# Substitutions in an antibody Fv against a winged helix-turn-helix protein

The target is an ArnR1-like winged helix-turn-helix domain-containing protein from *Capnocytophaga*.

Target sequence: MLLEEKIYLLQLIRDVNKGEEVSIPSIDRRIIRKYPEIIYQGKLKMYLSDLEEEGYLAFVDAITLQLTQKGKDCLTLYKPQQE

Starting Fv, numbered sequentially along each chain: VH: DVQLQESGPSLVKPSQTLSLTCSVTGDTRSVFLVSWIRKFPGNRLEYMGYVLRSGKAGYNPSLKSRISITRDTSKNQYYLDLNSVTTEDTATYYCANDYPEYWGQGTLVTVSA VL: DIVLTQSPATLSVTPGNSVSLSCRASQSIEDLLHWYQQKSHESPRLLIKYADTLESGIPSRFSGSGSGTDFTLSINSVETEDFGMYFCQQLYSSLTTFGGGTKLEIK

Backbone model:
Amino acid sequence: MLLEEKIYLLQLIRDVNKGEEVSIPSIDRRIIRKYPEIIYQGKLKMYLSDLEEEGYLAFVDAITLQLTQKGKDCLTLYKPQQE
Amino acid sequence: DVQLQESGPSLVKPSQTLSLTCSVTGDTRSVFLVSWIRKFPGNRLEYMGYVLRSGKAGYNPSLKSRISITRDTSKNQYYLDLNSVTTEDTATYYCANDYPEYWGQGTLVTVSA
Amino acid sequence: DIVLTQSPATLSVTPGNSVSLSCRASQSIEDLLHWYQQKSHESPRLLIKYADTLESGIPSRFSGSGSGTDFTLSINSVETEDFGMYFCQQLYSSLTTFGGGTKLEIK
Repeated sequence: MLLEEKIYLLQLIRDVNKGEEVSIPSIDRRIIRKYPEIIYQGKLKMYLSDLEEEGYLAFVDAITLQLTQKGKDCLTLYKPQQE
Repeated sequence: DVQLQESGPSLVKPSQTLSLTCSVTGDTRSVFLVSWIRKFPGNRLEYMGYVLRSGKAGYNPSLKSRISITRDTSKNQYYLDLNSVTTEDTATYYCANDYPEYWGQGTLVTVSA
Repeated sequence: DIVLTQSPATLSVTPGNSVSLSCRASQSIEDLLHWYQQKSHESPRLLIKYADTLESGIPSRFSGSGSGTDFTLSINSVETEDFGMYFCQQLYSSLTTFGGGTKLEIK
């Protein structure tokens, strides 16, 4: 099961241009301004790299990423855990 | 933290190929690309290009016909080849990760007859 | 290419005074601009992300502002450790570019 923070990041990416050719700087900027406590301390790059390695997103160029089909399917099936 | 270190020759003759290696250690899982940047005499910085984890590279158009940036996935090493150098390629060469975030210490390469 | 023009090329200041450094872009880059400091014999150090966000560990006397094409780095009450080169960098294009730099030196 993916960490809640990684799921949240995938949701943010989907909300930008439906996860297609999304600017990494624009995502980073959005997080810094709106959610600094959750991902503020440099975790964004670690999460992006993990998600790419796990097959949920792909880097298109130095500043651009997109969701893979696995990433889109993950969000379609996601159910928050009730604890 | 990520550490980057450049290595290669400090002197190259005109018309030859400048070849440099960047060795990356530390938290390498958080590195999604490596870039090469050079600083000319007079302190001007030039972004030369990058290579992604996938091996896909992008190059500064001013260097496109002369430059190659590659990686060896098993060694966490990244390579710069710059063909047909002239004295105007004399610069300090840096490798860096991502934005950049961390930079190597830099290596001065002099192109001289 | 997106050209970043920094001014002035050299800025002389007495420690304790405040300064502002300019970076202008040849086209709008939104707020996707970073500021770096580079002291002699050192690698560049990131100061400001995305025009106005201070990097962790950077003194609060540094601040940034601007968007679009005009950007400013401000240093309130310059300290002796602040002398060196300052560069802006745009992250709007996948092949980033740097400004020509401003040398901050003691008056």

All structures and effects on binding described here are computed predictions, not measurements.

## Variant 1

Assuming the binder acquires heavy-chain V31I and light-chain D31T, the complex is predicted to be less stable. Light-chain Asp31 forms salt bridges with target Arg29 and Arg33, whereas threonine offers only a hydrogen bond to Arg29. Heavy-chain position 31 makes no lasting contact in either form, so the lost charge is the likelier cause. The starting design remains the incumbent, the best so far.

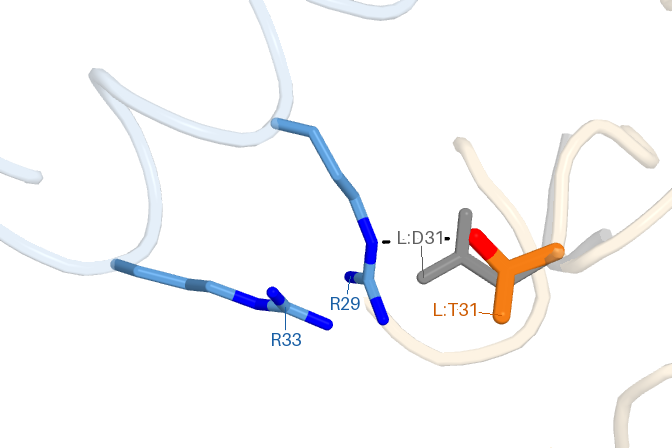
Light-chain D31T beside target Arg29 and Arg33, with the old side chain gray, the new one orange and target residues blue. Only one of the repeated predictions is pictured each time, with dashes for its possible hydrogen bonds; the text goes by what most predictions agree on, which may be fewer bonds.

## Variant 2

Due to heavy-chain R29H and Y50W and light-chain S94A, the modelled interaction is reinforced. Heavy-chain His29 gives up arginine's salt bridges to target Asp50 and Glu53, but rests against Ser49 and hydrogen-bonds to Asp50. Heavy-chain Trp50 covers target Asp61 and Ala62, as tyrosine does, while light-chain Ala94 keeps target Asp61 and loses Ile63.

Nearby, heavy-chain Ser30 and Phe32 gain contacts with target Lys45 and Ile24, respectively. A closer fit of CDR-H1 may outweigh the lost charge, although no substitution is isolated. All three pass into the new incumbent.

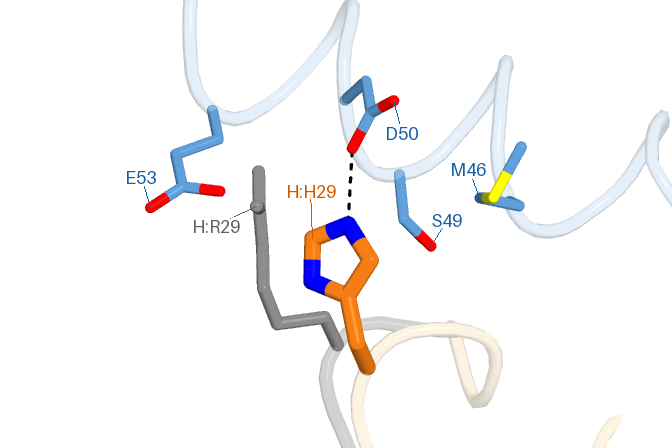
Heavy-chain R29H with target Met46, Ser49, Asp50 and Glu53.

## Variant 3

Following heavy-chain H29N and D98W and light-chain A94Y, the complex shows impaired predicted binding. Heavy-chain Asn29 lets go of target Ser49 and Asp50. In CDR-H3, Trp98 lies against target Ile24 and Lys45 but cannot reproduce aspartate's salt bridge to the lysine. Light-chain Tyr94 simply retains the contact with target Asp61. The added aromatic surface apparently fails to repay the polar losses.

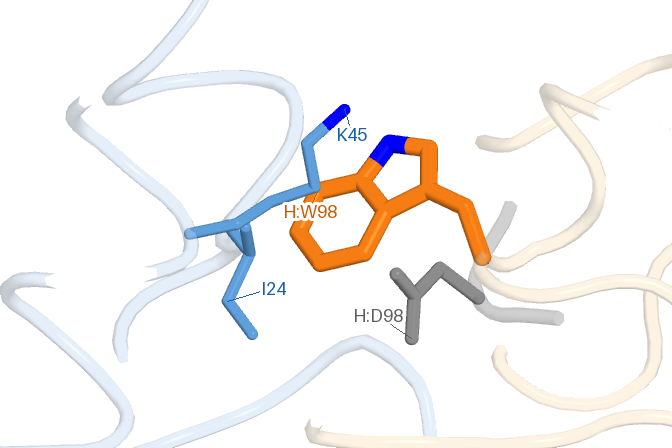
Heavy-chain D98W with target Ile24 and Lys45.

## Variant 4

The thing to know about heavy-chain V31T with light-chain D31N is that the pair greatly weakens the predicted interaction. The binder cannot be placed reliably, so its new contacts are unknown. Asparagine resembles aspartate in shape but is neutral, again suggesting that target Arg29 and Arg33 favor an acidic partner.

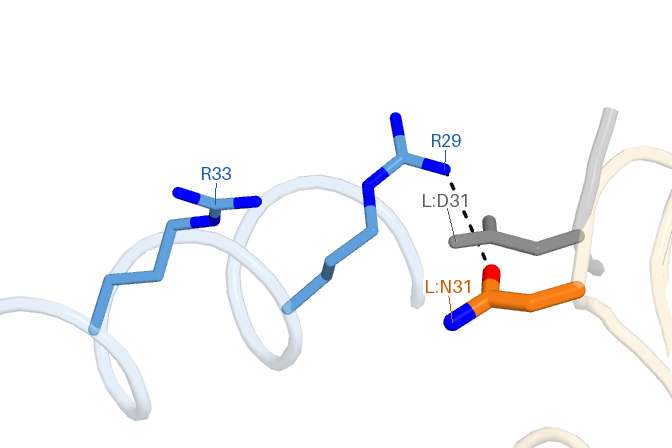
Light-chain D31N with target Arg29 and Arg33.

## Variant 5

Introducing heavy-chain F32Y and light-chain D52S leaves the predicted affinity about unchanged. Heavy-chain Tyr32 keeps its ring against target Ile24 and Phe59 but loses Lys45. Light-chain Asp52 only grazes target Arg33 in the incumbent, so serine has little to forfeit. Heavy-chain Tyr99 also parts from target Ile24, and light-chain Thr53 from target Ile32, without evident net cost. Neither substitution is kept.

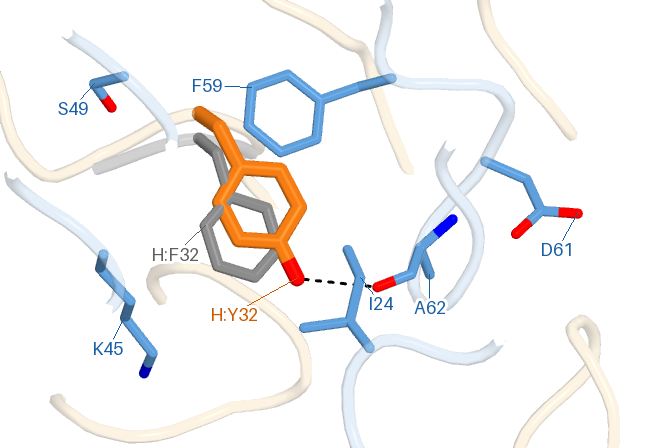
Heavy-chain F32Y among target residues including Ile24, Lys45 and Phe59.

## Variant 6

The variant with heavy-chain R53N and light-chain E30D looks, in prediction, like a far worse binder than the incumbent. Heavy-chain Arg53, in CDR-H2, hydrogen-bonds to target Ser49 and pairs with Glu52, which asparagine scarcely reaches. Light-chain Asp30 keeps glutamate's charge yet loses its salt bridge to target Arg29. Both replacements are shorter, so reach may matter alongside charge.

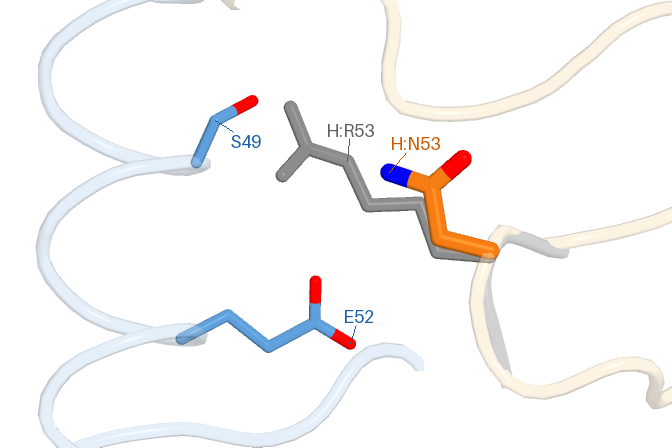
Heavy-chain R53N with target Ser49 and Glu52.

## Variant 7

If the binder acquires heavy-chain S30F and K56E and light-chain E30D, the complex is expected to be far less stable. No dependable arrangement emerges, leaving only the old contacts as clues. Phenylalanine may crowd the spot where heavy-chain Ser30 meets target Lys45. Glutamate cannot donate the hydrogen bond that heavy-chain Lys56 gives the backbone of target Val60, and the shortened light-chain acid may again miss target Arg29.

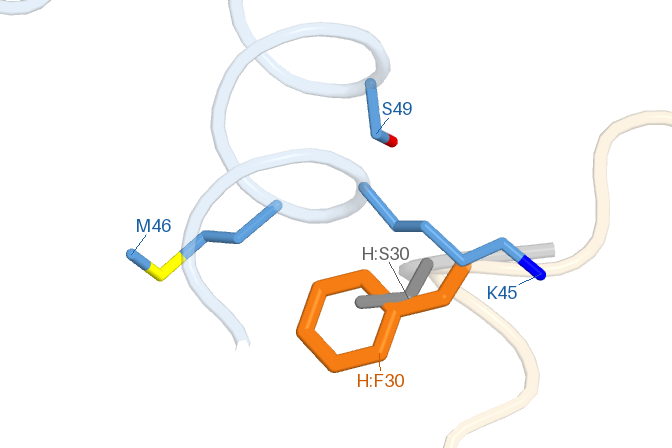
Heavy-chain S30F with target Lys45, Met46 and Ser49.

## Variant 8

Due to light-chain D31Y, Y50F and S93G, the computed interaction is severely undermined. The binding geometry is uncertain, but the substitutions remove both the charge facing target Arg29 and Arg33 and the hydroxyl with which light-chain Tyr50 can bond to target Asp28. These losses plausibly matter more than that of light-chain Ser93, which only brushes target Ile63.

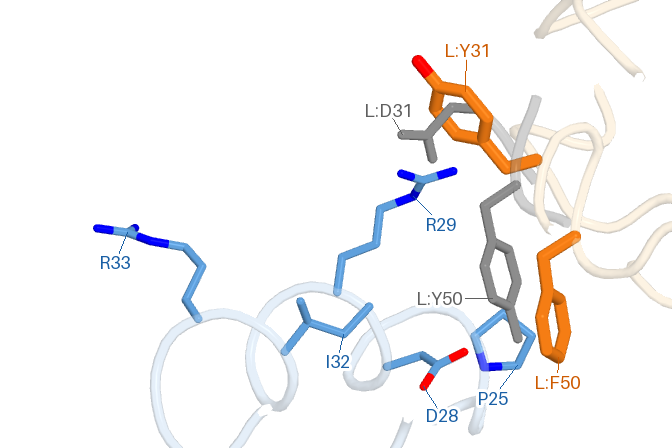
Light-chain Y50F and D31Y with target Pro25, Asp28, Arg29, Ile32 and Arg33.

## Variant 9

Following light-chain L32F and T53L, the complex shows improved predicted binding. In CDR-L1, Leu32 touches only target Pro25, whereas phenylalanine extends across Ser26 and Arg29 as well. In CDR-L2, Leu53 keeps threonine's contact with target Ile32 and adds Arg33. Both larger side chains probably bury more of the same target helix, whose arginines offer nonpolar stems as well as charged tips. The pair is carried forward in the new incumbent.

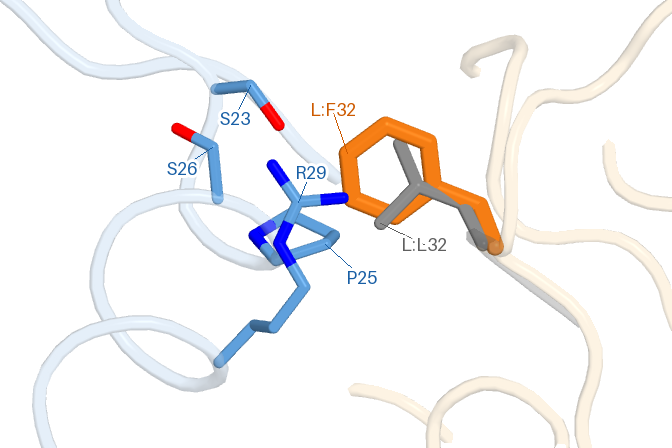
Light-chain L32F with target Ser23, Pro25, Ser26 and Arg29.

## Variant 10

Together, heavy-chain H29S and W50Y and light-chain L53V greatly weaken the modelled interaction. Heavy-chain Ser29 retains the backbone hydrogen bond to target Ser49 but loses histidine's packing there and its bond to Asp50. The CDR-H1 contacts gained with target Lys45 and Ile24 in variant 2 also disappear, and light-chain Val53 falls short of target Arg33. Heavy-chain Tyr50 keeps tryptophan's partners, so the other substitutions are the more obvious suspects.

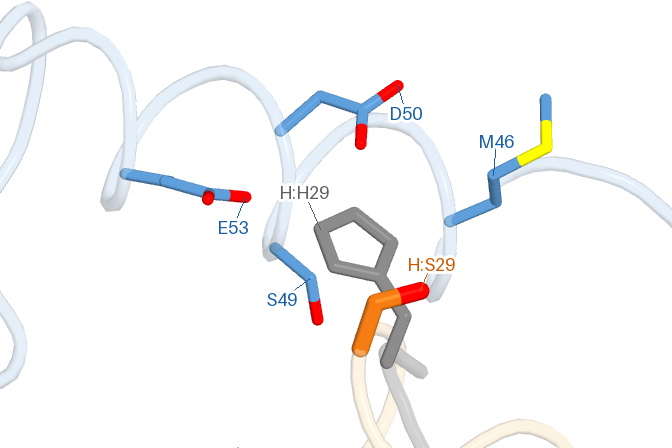
Heavy-chain H29S with target Met46, Ser49, Asp50 and Glu53.

## Variant 11

Introducing light-chain Y50G and Y92F sharply decreases the predicted affinity. Light-chain Tyr50 lies across target Pro25, Asp28, Arg29 and Ile32, while glycine manages only a backbone hydrogen bond to Arg29. Neighboring contacts shift: light-chain Glu30 and Asp31 each lose a salt bridge, although Asp52 gains one. Light-chain position 92 stays marginal, which points to the missing ring as the likely cause.

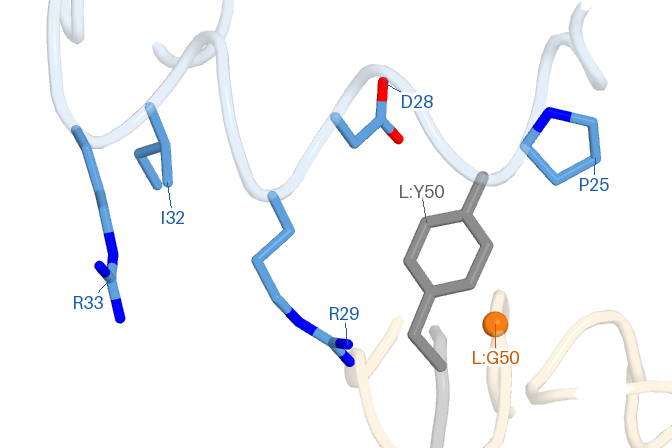
Light-chain Y50G with target Pro25, Asp28, Arg29, Ile32 and Arg33.

## Variant 12

With heavy-chain N97W and E101Y and light-chain Y50E, the variant is predicted to bind far worse than the incumbent. Its placement is too uncertain to interpret. Heavy-chain Asn97 contributes little direct contact, but replacing Glu101 removes a salt bridge to target Lys45. Light-chain Glu50 would also put a negative charge near target Asp28, where repulsion seems likely.

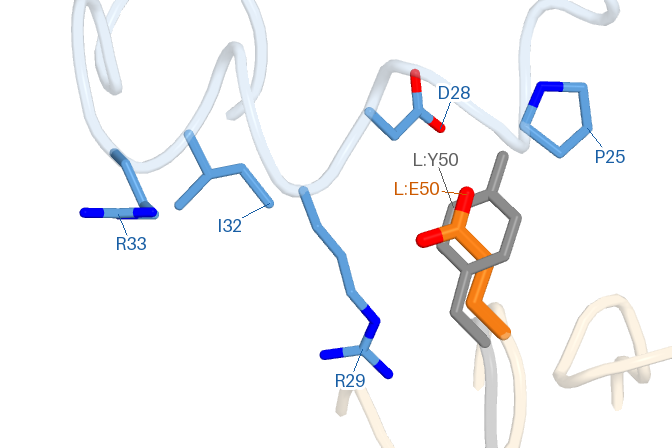
Light-chain Y50E with target Pro25, Asp28, Arg29, Ile32 and Arg33.

## Variant 13

Assuming the binder acquires heavy-chain R53G and light-chain Y50R, the modelled complex is far less stable. Again, no trustworthy structure results. Glycine removes the side chain that engages target Ser49 and Glu52. Light-chain Arg50 might pair with target Asp28, but it sacrifices the aromatic ring and would bring positive charge toward target Arg29 and Arg33.

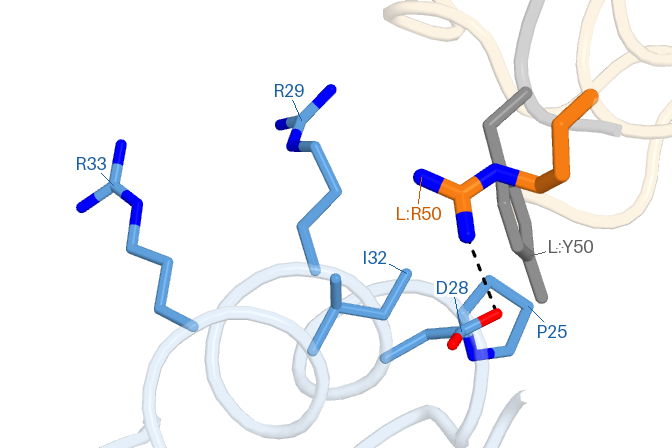
Light-chain Y50R with target Pro25, Asp28, Arg29, Ile32 and Arg33.

## Variant 14

Due to heavy-chain F32V and light-chain Y50W and Y92I, the predicted interaction is greatly undermined. Light-chain Trp50 stays on the helix but loses target Ile32 and the hydrogen bond to Asp28, while light-chain Glu30, Phe32 and Leu91 also shed contacts. Heavy-chain Val32 no longer reaches target Ile24, and light-chain position 92 remains peripheral. Extra packing by heavy-chain His29 does not compensate. Aromatic character alone may be insufficient at light-chain position 50.

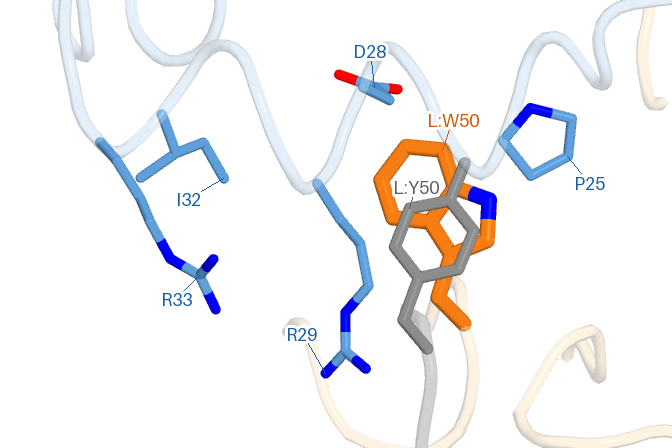
Light-chain Y50W with target Pro25, Asp28, Arg29, Ile32 and Arg33.

## Variant 15

Following heavy-chain H29M and E101H, the complex shows severely impaired computed binding. Methionine merely skims target Met46, abandoning the hydrogen bonds to Ser49 and Asp50, and heavy-chain His101 loses the salt bridge to target Lys45. Heavy-chain Arg53 switches from target Glu52 to Asp50 and Glu53, suggesting that the heavy chain settles differently without these anchors.

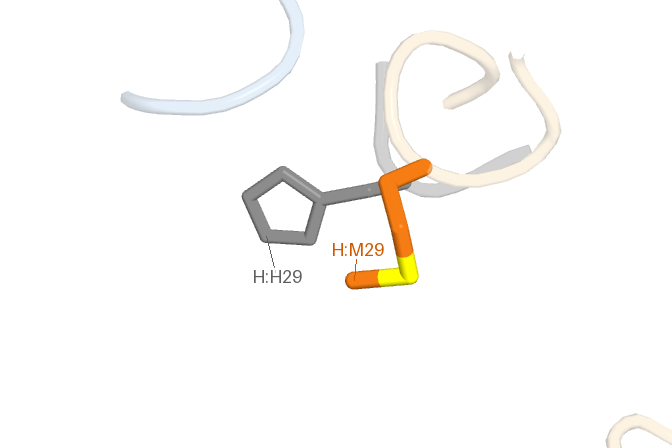
Heavy-chain H29M, with the old binder laid onto the new pose and no target residue close enough to draw.

## Variant 16

The thing to know about heavy-chain D98N, Y99D and P100L is that together they strengthen the predicted interaction. Within CDR-H3, Asn98 still rests against target Lys45, while Asp99 takes over the salt bridge and gives up tyrosine's contact with target Ile24. Heavy-chain Leu100, like proline, has no persistent partner, though it may alter the loop's shape. Heavy-chain His29 gains packing against target Asp50.

Like charges also approach: heavy-chain Asp99 nears target Asp28, and light-chain Lys49 nears target Lys45. The contacts therefore explain the gain only partly. All three substitutions are kept.

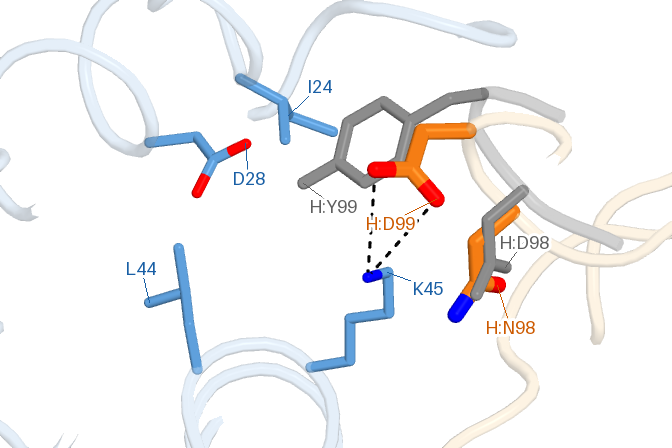
Heavy-chain Y99D and D98N with target Ile24, Asp28, Leu44 and Lys45.

## The final design

Variant 16 is the best overall, with a confidently modelled interface and far better predicted binding than the start. It carries heavy-chain R29H, Y50W, D98N, Y99D and P100L, and light-chain L32F, T53L and S94A.

Final sequence: VH: DVQLQESGPSLVKPSQTLSLTCSVTGDTHSVFLVSWIRKFPGNRLEYMGWVLRSGKAGYNPSLKSRISITRDTSKNQYYLDLNSVTTEDTATYYCANNDLEYWGQGTLVTVSA VL: DIVLTQSPATLSVTPGNSVSLSCRASQSIEDFLHWYQQKSHESPRLLIKYADLLESGIPSRFSGSGSGTDFTLSINSVETEDFGMYFCQQLYSALTTFGGGTKLEIK

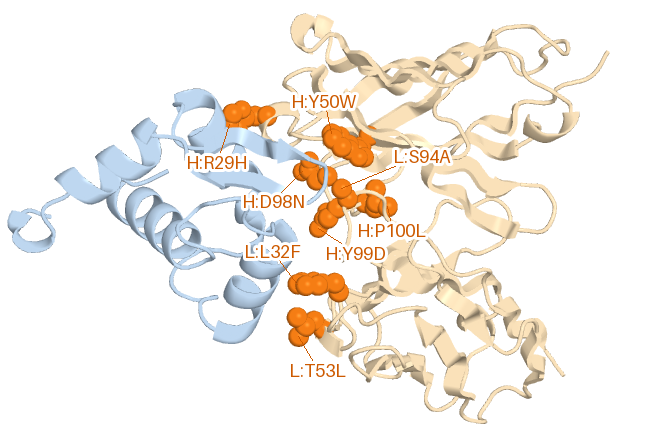
The final complex, with the target pale blue, the binder pale orange and side chains that differ from the start as orange spheres.

## What this target wants from a binder

Because the substitutions come in groups, preferences at single positions are inferences. Along the target helix from Pro25 to Arg33, the predictions favor light-chain Tyr50 for its ring and hydroxyl, flanked by larger hydrophobic residues such as Phe32 and Leu53. They also favor an acid at light-chain position 31, facing the target's arginines.

On the heavy chain, they favor His29 against target Ser49 and Asp50, and the long, positive Arg53 against target Glu52. Target Lys45 appears best served by CDR-H3 acids, Glu101 together with an aspartate at 98 or 99. An aromatic ring at heavy-chain position 32 suits target Ile24 and Phe59.

The predictions argue against replacing light-chain Tyr50, even with another aromatic residue, removing a salt-bridging charge without supplying compensating contacts, and shortening side chains that must reach the target's helices.